Mutating a nanobody against a DUF3601 domain-containing protein

The target, a DUF3601 domain-containing protein: MQQNNFNDIRIDTGKKIKKIFGNKIRGIEYYDVVEEAGHWSFKIGFFAYDYFYVVFTYELDIIGFSIEVGNGRLISVMNTHNCYSNTDMEAYIRRIVEELELRIPDKYLQTRGWL

The starting binder, a nanobody of 124 residues: QVQLVESGGGLVQAGGSLTLSCVASGRTDSINVMGWFRQAPGKEREFVAAIMLIIGSTNYADSVKGRFTISRDDAKNTVYLQMNSLKPEETAVYYCAAKKGFHSTTDPEKYDYWGQGTQVTVSS

The site lies on target strands carrying the aromatic Tyr31, Phe47, Tyr51 and Tyr53 and the acidic Glu29 and Glu68, bordered by loop residues Arg26, Gly27, Asp50 and Asn71. The binder meets it mainly through its CDR2 and CDR3 loops. Numbering runs sequentially along each chain, without an antibody scheme. All structures and binding outcomes here are computed, and none has been checked by experiment.

Step 1 combines I55T and N59G in CDR2, and with both in place the binder is predicted to badly underperform the running best, here the starting design. Binder Ile55 lies against target Phe47, Asp50, Tyr51 and Tyr53, and binder Asn59 against target Asn71. The variant cannot be placed reliably. Both mutations shrink a contacting side chain, so either could be responsible.

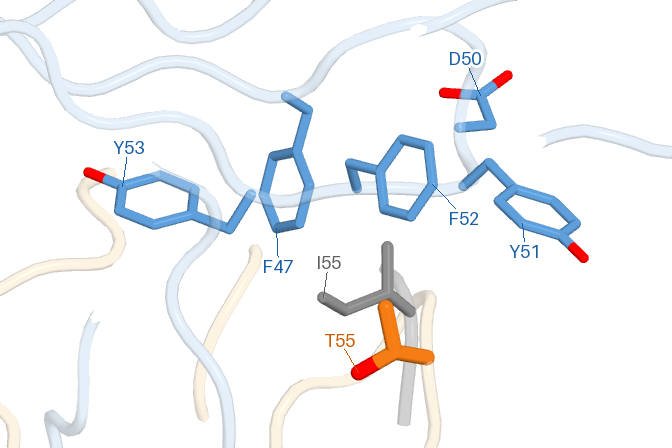
I55T near target Phe47, Tyr51 and Tyr53, with the old side chain gray, the new one orange and target residues blue. These views use one predicted model apiece and draw its polar contacts as dashes; the text follows the consensus of the predictions, so the two can differ.

Step 2 pairs N59L with F102S, which is predicted to improve binding greatly. Binder Leu59 keeps the contact with target Asn71. In CDR3, Ser102 retains phenylalanine's contacts with target Phe47 and Tyr53 and its backbone hydrogen bond to Glu29, while adding hydrogen bonds to the Gly27 and Gly45 backbones. Binder Asn32 now reaches target Phe47, and binder Lys99 forms a salt bridge with target Glu29. This step cannot divide the credit, and both mutations enter the running best.

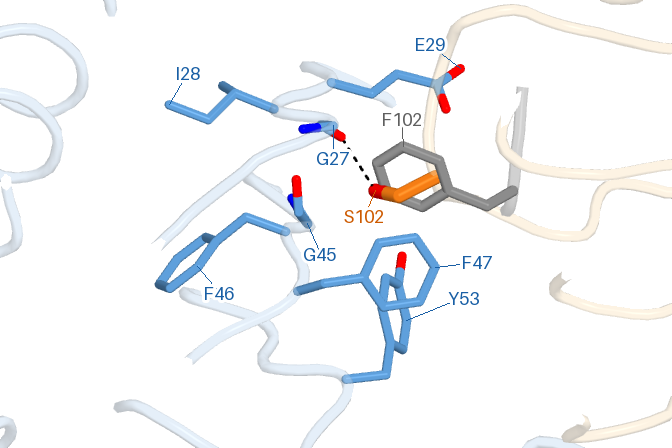
F102S among target Gly27, Glu29, Gly45, Phe47 and Tyr53.

In step 3, the H103P variant seems, as modelled, to bind far less strongly than the running best. Binder His103 touches target Tyr31 and hydrogen-bonds through its backbone to Glu29. Proline touches Tyr31 and Tyr53 but loses that bond, plausibly because it has no backbone NH. The binder's Lys99 salt bridge and the bond from its Ser102 to target Gly45 also disappear.

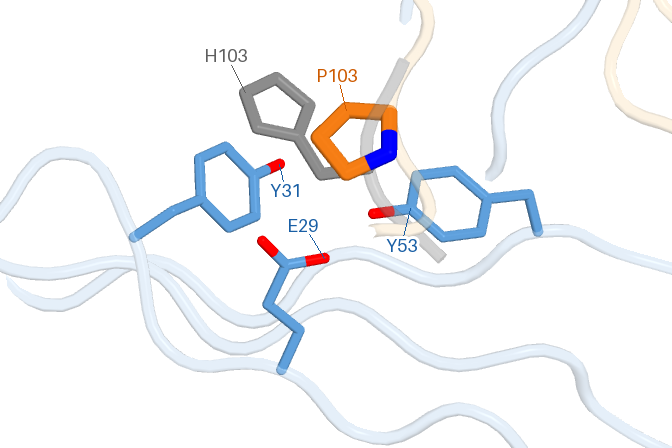
H103P beside target Glu29, Tyr31 and Tyr53.

Step 4 tries H103Y, and predicted engagement with the target fades sharply. Tyrosine keeps both a ring and a backbone NH, yet no dependable pose emerges. Its greater length may fit poorly beside target Glu29 and Tyr31.

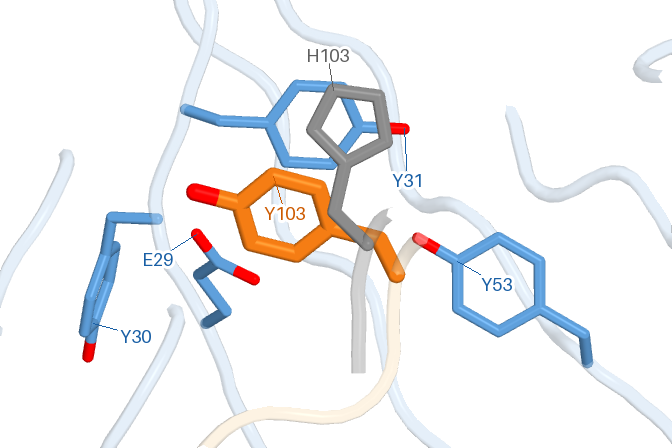
H103Y laid onto the earlier design's pose, near target Glu29, Tyr31 and Tyr53.

Step 5 is the reversion S102F, and this form is predicted to perform far worse than the running best. The binder's position on the target becomes uncertain. Because its Leu59 stays, this isolates Ser102 as important in this design. A small hydroxyl side chain probably suits the exposed backbone of target Gly27 and Gly45 better than a bulky ring.

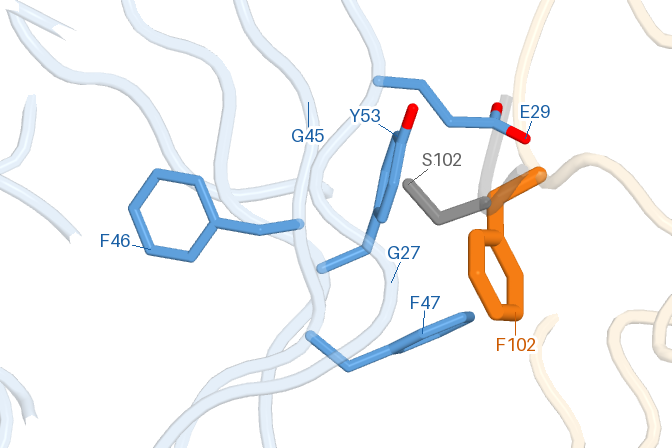
S102F near target Gly27, Gly45, Phe47 and Tyr53.

Step 6 makes M52V in CDR2, and predicted binding is severely impaired. The binder's long, flexible Met52 spans target Phe47 and Tyr53, whereas valine reaches only Phe47. Binder Ile55 also loses target Tyr51, and binder Ser57 its hydrogen bond to target Glu68. Reach appears to matter here as well as hydrophobicity.

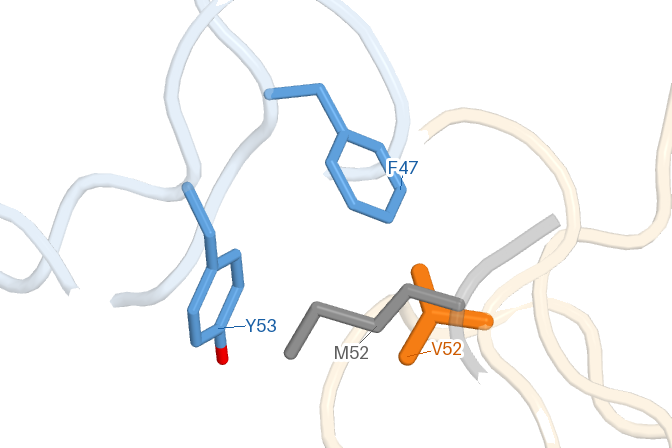
M52V facing target Phe47 and Tyr53.

Step 7 introduces M52W and S102H, with which the binder is expected to fall far short of the running best. No credible arrangement of the complex is found. Both binder positions face target Phe47 and Tyr53, so adding rings at both may crowd that surface, though their effects cannot be separated.

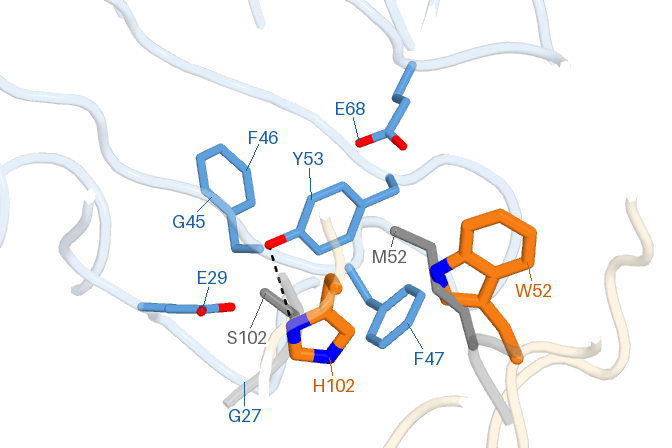
M52W and S102H around target Gly27, Phe47, Tyr53 and Glu68.

Step 8 joins N32V in CDR1 to T58V in CDR2, a pair predicted to impair binding heavily. Binder Val32 still touches target Phe47. Binder Val58, however, only grazes target Asn71, losing threonine's backbone-to-backbone hydrogen bond. That is the visible cost, but either mutation might have caused it.

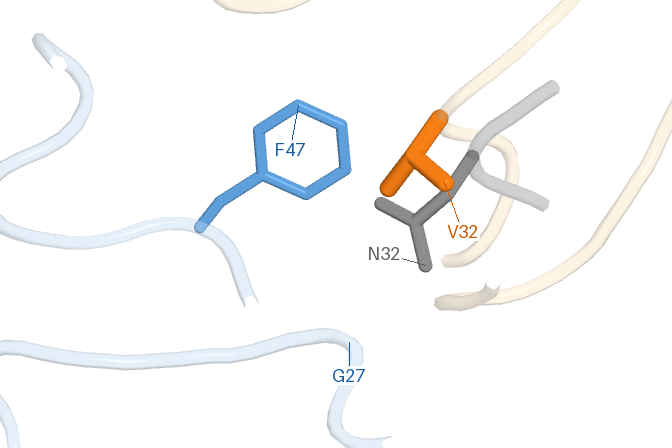
N32V beside target Gly27 and Phe47.

In step 9, the I55W variant is modelled as binding much less strongly than the running best. Tryptophan keeps isoleucine's contacts with target Phe47, Tyr51 and Tyr53 and adds a hydrogen bond to Glu68. Binder Asp29, Ile31 and Asn32 also gain hydrogen bonds to target Arg26. These contacts do not explain the decline, a reminder that a busier interface need not be a better one.

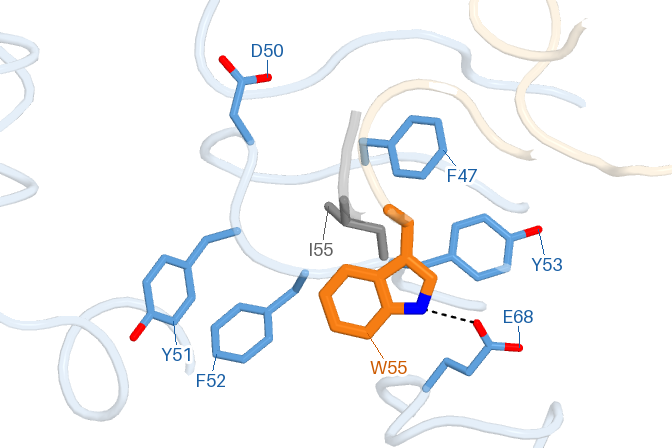
I55W among target Phe47, Tyr51, Tyr53 and Glu68.

Step 10 brings G101L to CDR3, and predicted engagement drops steeply. Binder Gly101 only brushes target Gly27 and Glu29. Leucine presses against Glu29, and the pose shifts. Despite some new hydrogen bonds, binder Asn32, Met52 and Ile54 lose target Phe47, Tyr53 and Asp50 respectively. There may be little room for a side chain here.

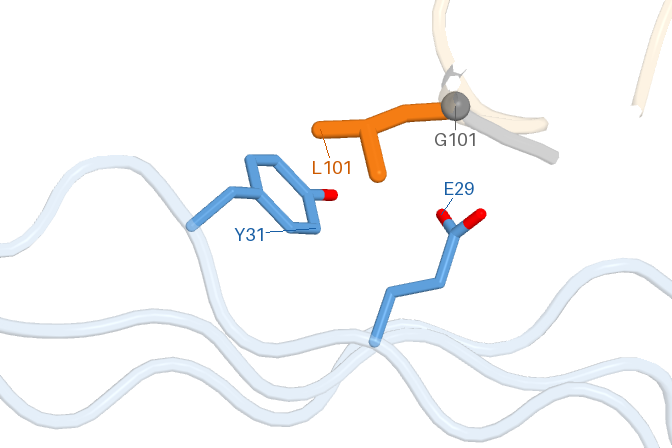
G101L near target Glu29 and Tyr31, with the old binder laid onto the new pose.

Step 11 tests H103V, a form computed to perform far worse than the running best. It has no trustworthy pose. Valine is smaller than histidine, so excess length cannot account for every result at this position. The binder may need histidine's particular shape and polarity next to target Glu29 and Tyr31.

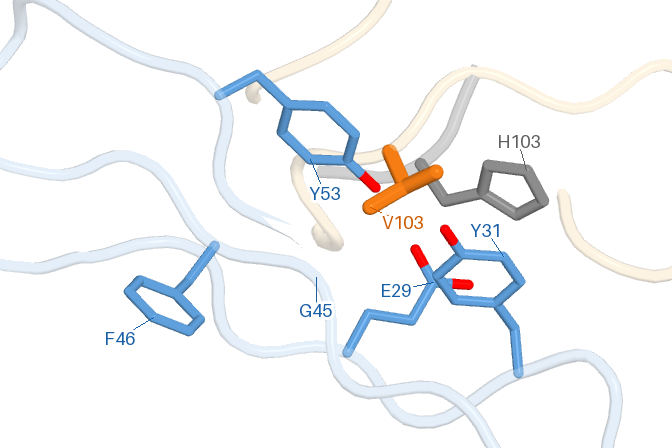
H103V laid onto the earlier design's pose, near target Glu29, Tyr31 and Tyr53.

Step 12 makes L59I, and predicted binding is greatly impaired. Isoleucine still touches target Asn71, and the losses lie elsewhere: binder Asn32 leaves target Phe47, the binder's Lys99 salt bridge breaks, and its Ser102 loses a hydrogen bond to target Gly27. Branching closer to the backbone may subtly change how the whole binder sits.

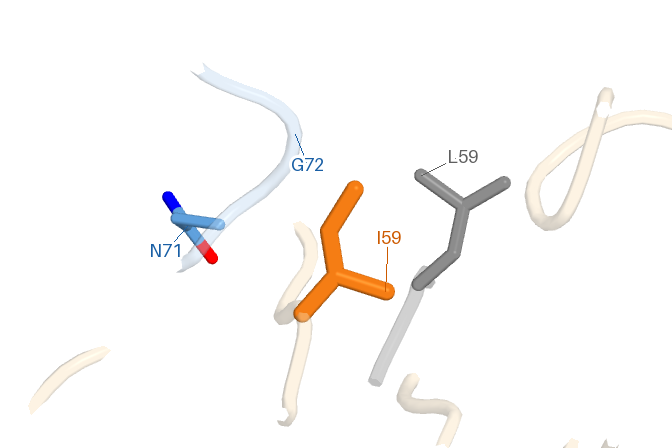
L59I beside target Asn71 and Gly72.

Step 13 combines T58D with L59I, and the binder is predicted to underperform the running best by a wide margin. Its placement is unresolved, leaving no evidence of either contact with target Asn71. Since L59I fares badly alone, this says little about aspartate.

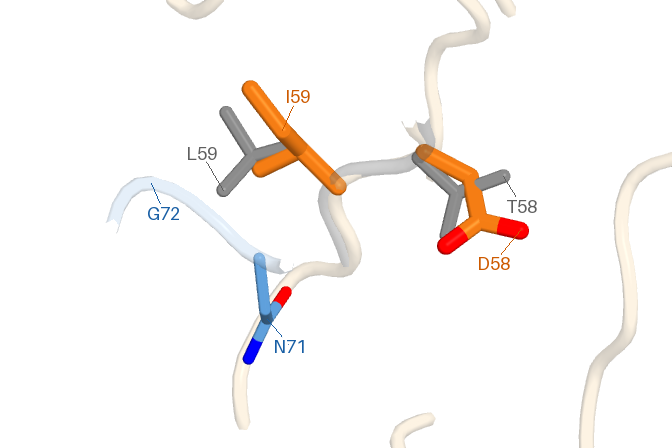
T58D and L59I laid onto the earlier design's pose, near target Asn71 and Gly72.

Step 14 tries T58W, which is predicted to make little difference to binding. Tryptophan preserves the backbone hydrogen bond with target Asn71 and also rests against that residue, while binder Ser102 gains a hydrogen bond to target Tyr53. A main-chain interaction can evidently survive a very different side chain. The running best keeps Thr58.

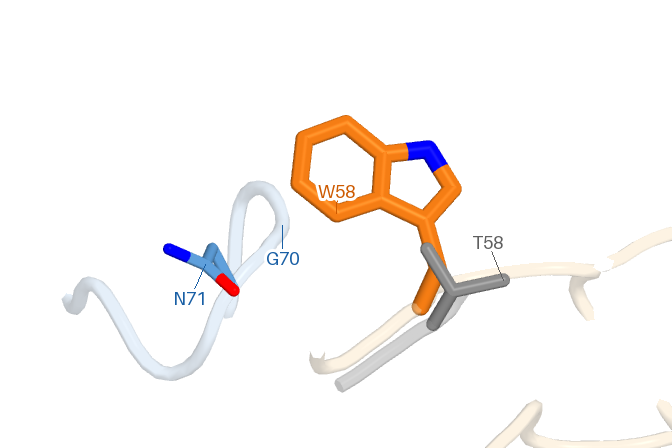
T58W beside target Gly70 and Asn71.

In step 15, the G101S variant seems, in the model, to bind far less strongly than the running best. Serine hardly meets target Glu29, yet the binder loses its Lys99 salt bridge, its Asn32 contact with target Phe47 and a Ser102 bond to target Gly27. With both leucine and serine faring poorly, CDR3 may depend on glycine's minimal size or backbone freedom.

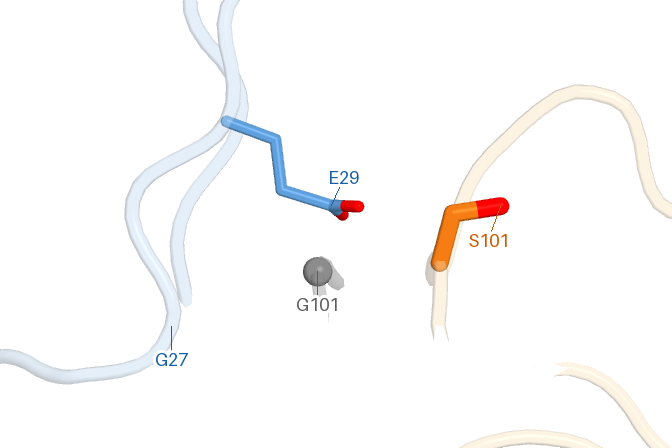
G101S near target Gly27 and Glu29.

Step 16 places S104L in CDR3, and predicted engagement intensifies. Neither side chain makes lasting contact with the target. Binder Asp29, Ile31 and Asn32 gain hydrogen bonds to target Arg26, while binder Ile55 loses target Tyr51. The same Arg26 bonds accompanied I55W, so they are a doubtful explanation, and an indirect effect on loop shape is possible. Leu104 joins the running best.

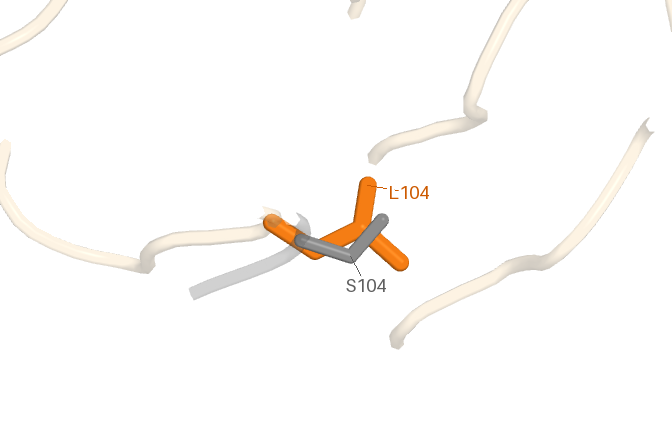
S104L, with no target residue close enough to be drawn.

Step 17 makes S57V in CDR2, and this form is predicted to perform better than the running best. Serine's hydrogen bond to target Glu68 gives way to light contact with Glu68, Val69 and Gly70, and the newly gained Arg26 bonds vanish. Meanwhile, binder Ile55 picks up target Asp50, Tyr51 and Phe52. Valine may help by settling CDR2 against the aromatic patch, and it is carried forward.

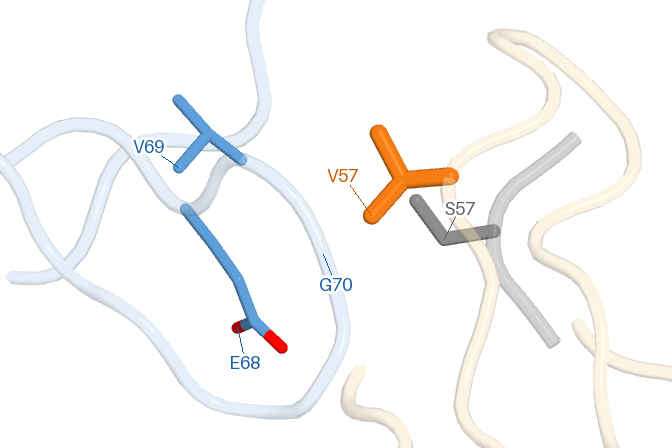
S57V alongside target Glu68, Val69 and Gly70.

Step 18 tests H103F, and predicted binding is strongly impaired. By now, binder His103 hydrogen-bonds to target Glu29 through its side chain, and to Glu29 and Tyr53 through its backbone. Phenylalanine still touches Glu29, Tyr31 and Tyr53 but makes none of these bonds, and the binder's Lys99 salt bridge goes too. A similarly sized ring without histidine's nitrogens appears insufficient.

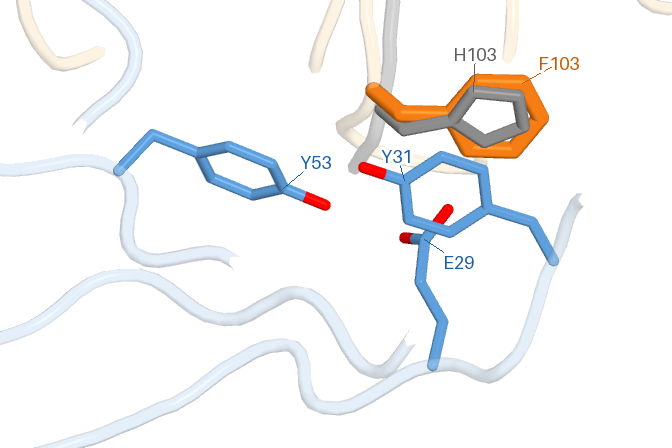
H103F beside target Glu29, Tyr31 and Tyr53.

Step 19 makes S102N, with which the binder is expected to fall well short of the running best. Asparagine keeps the hydrogen bonds to target Gly27 and Glu29 but loses serine's bond to Tyr53. Binder Asn32 leaves target Phe47, and binder Ile54 leaves target Arg26 and Asp50. Even a polar replacement may be too large here.

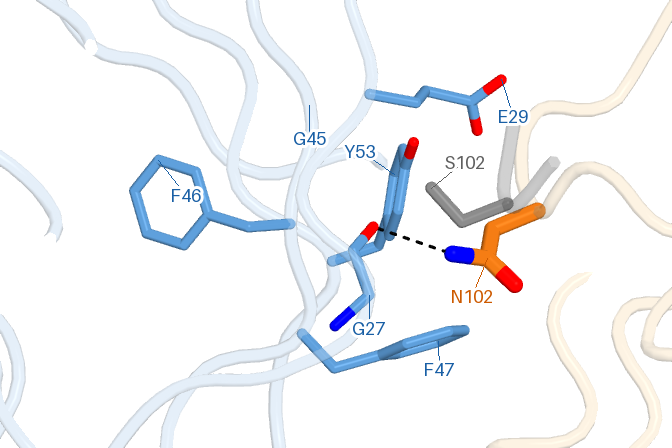
S102N among target Gly27, Glu29, Phe47 and Tyr53.

The best design overall is that of step 17, carrying S57V, N59L, F102S and S104L. It has a confidently modelled interface and is predicted to bind far better than the starting design.

Its sequence: QVQLVESGGGLVQAGGSLTLSCVASGRTDSINVMGWFRQAPGKEREFVAAIMLIIGVTLYADSVKGRFTISRDDAKNTVYLQMNSLKPEETAVYYCAAKKGSHLTTDPEKYDYWGQGTQVTVSS

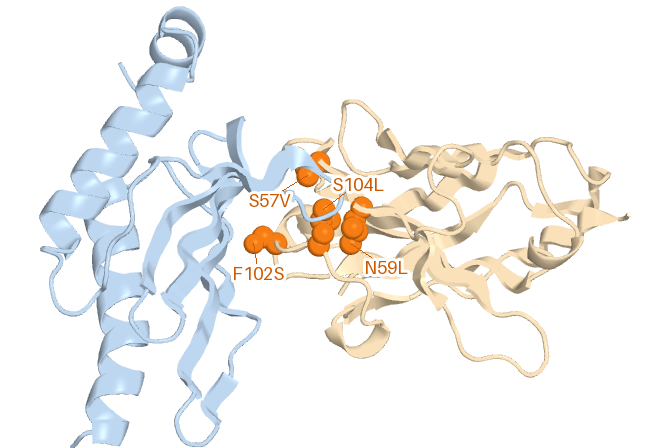
The final complex, with the target pale blue, the binder pale orange and the side chains that differ from the start as orange spheres.

For this target, the predictions favor covering the aromatic patch around Phe47 and Tyr53 with aliphatic CDR2 side chains: a long Met52 alongside Ile54 and Ile55. At the edge of the site, they favor binder Val57 over serine, backbone hydrogen bonds from binder positions 58 and 60 to target Asn71, and Leu59 beside that residue. Position 58 tolerates tryptophan as well as threonine.

Around target Gly27 and Glu29, the predictions favor a closely fitted, polar CDR3: Lys99 for the salt bridge, glycine at 101, a small hydrogen-bonding serine at 102 and histidine at 103. Leucine is preferred to serine at binder position 104, although it makes no steady contact. The binder changes to avoid are shortening Met52, putting tryptophan at 55 or isoleucine at 59, giving position 101 a side chain, enlarging Ser102 and replacing His103.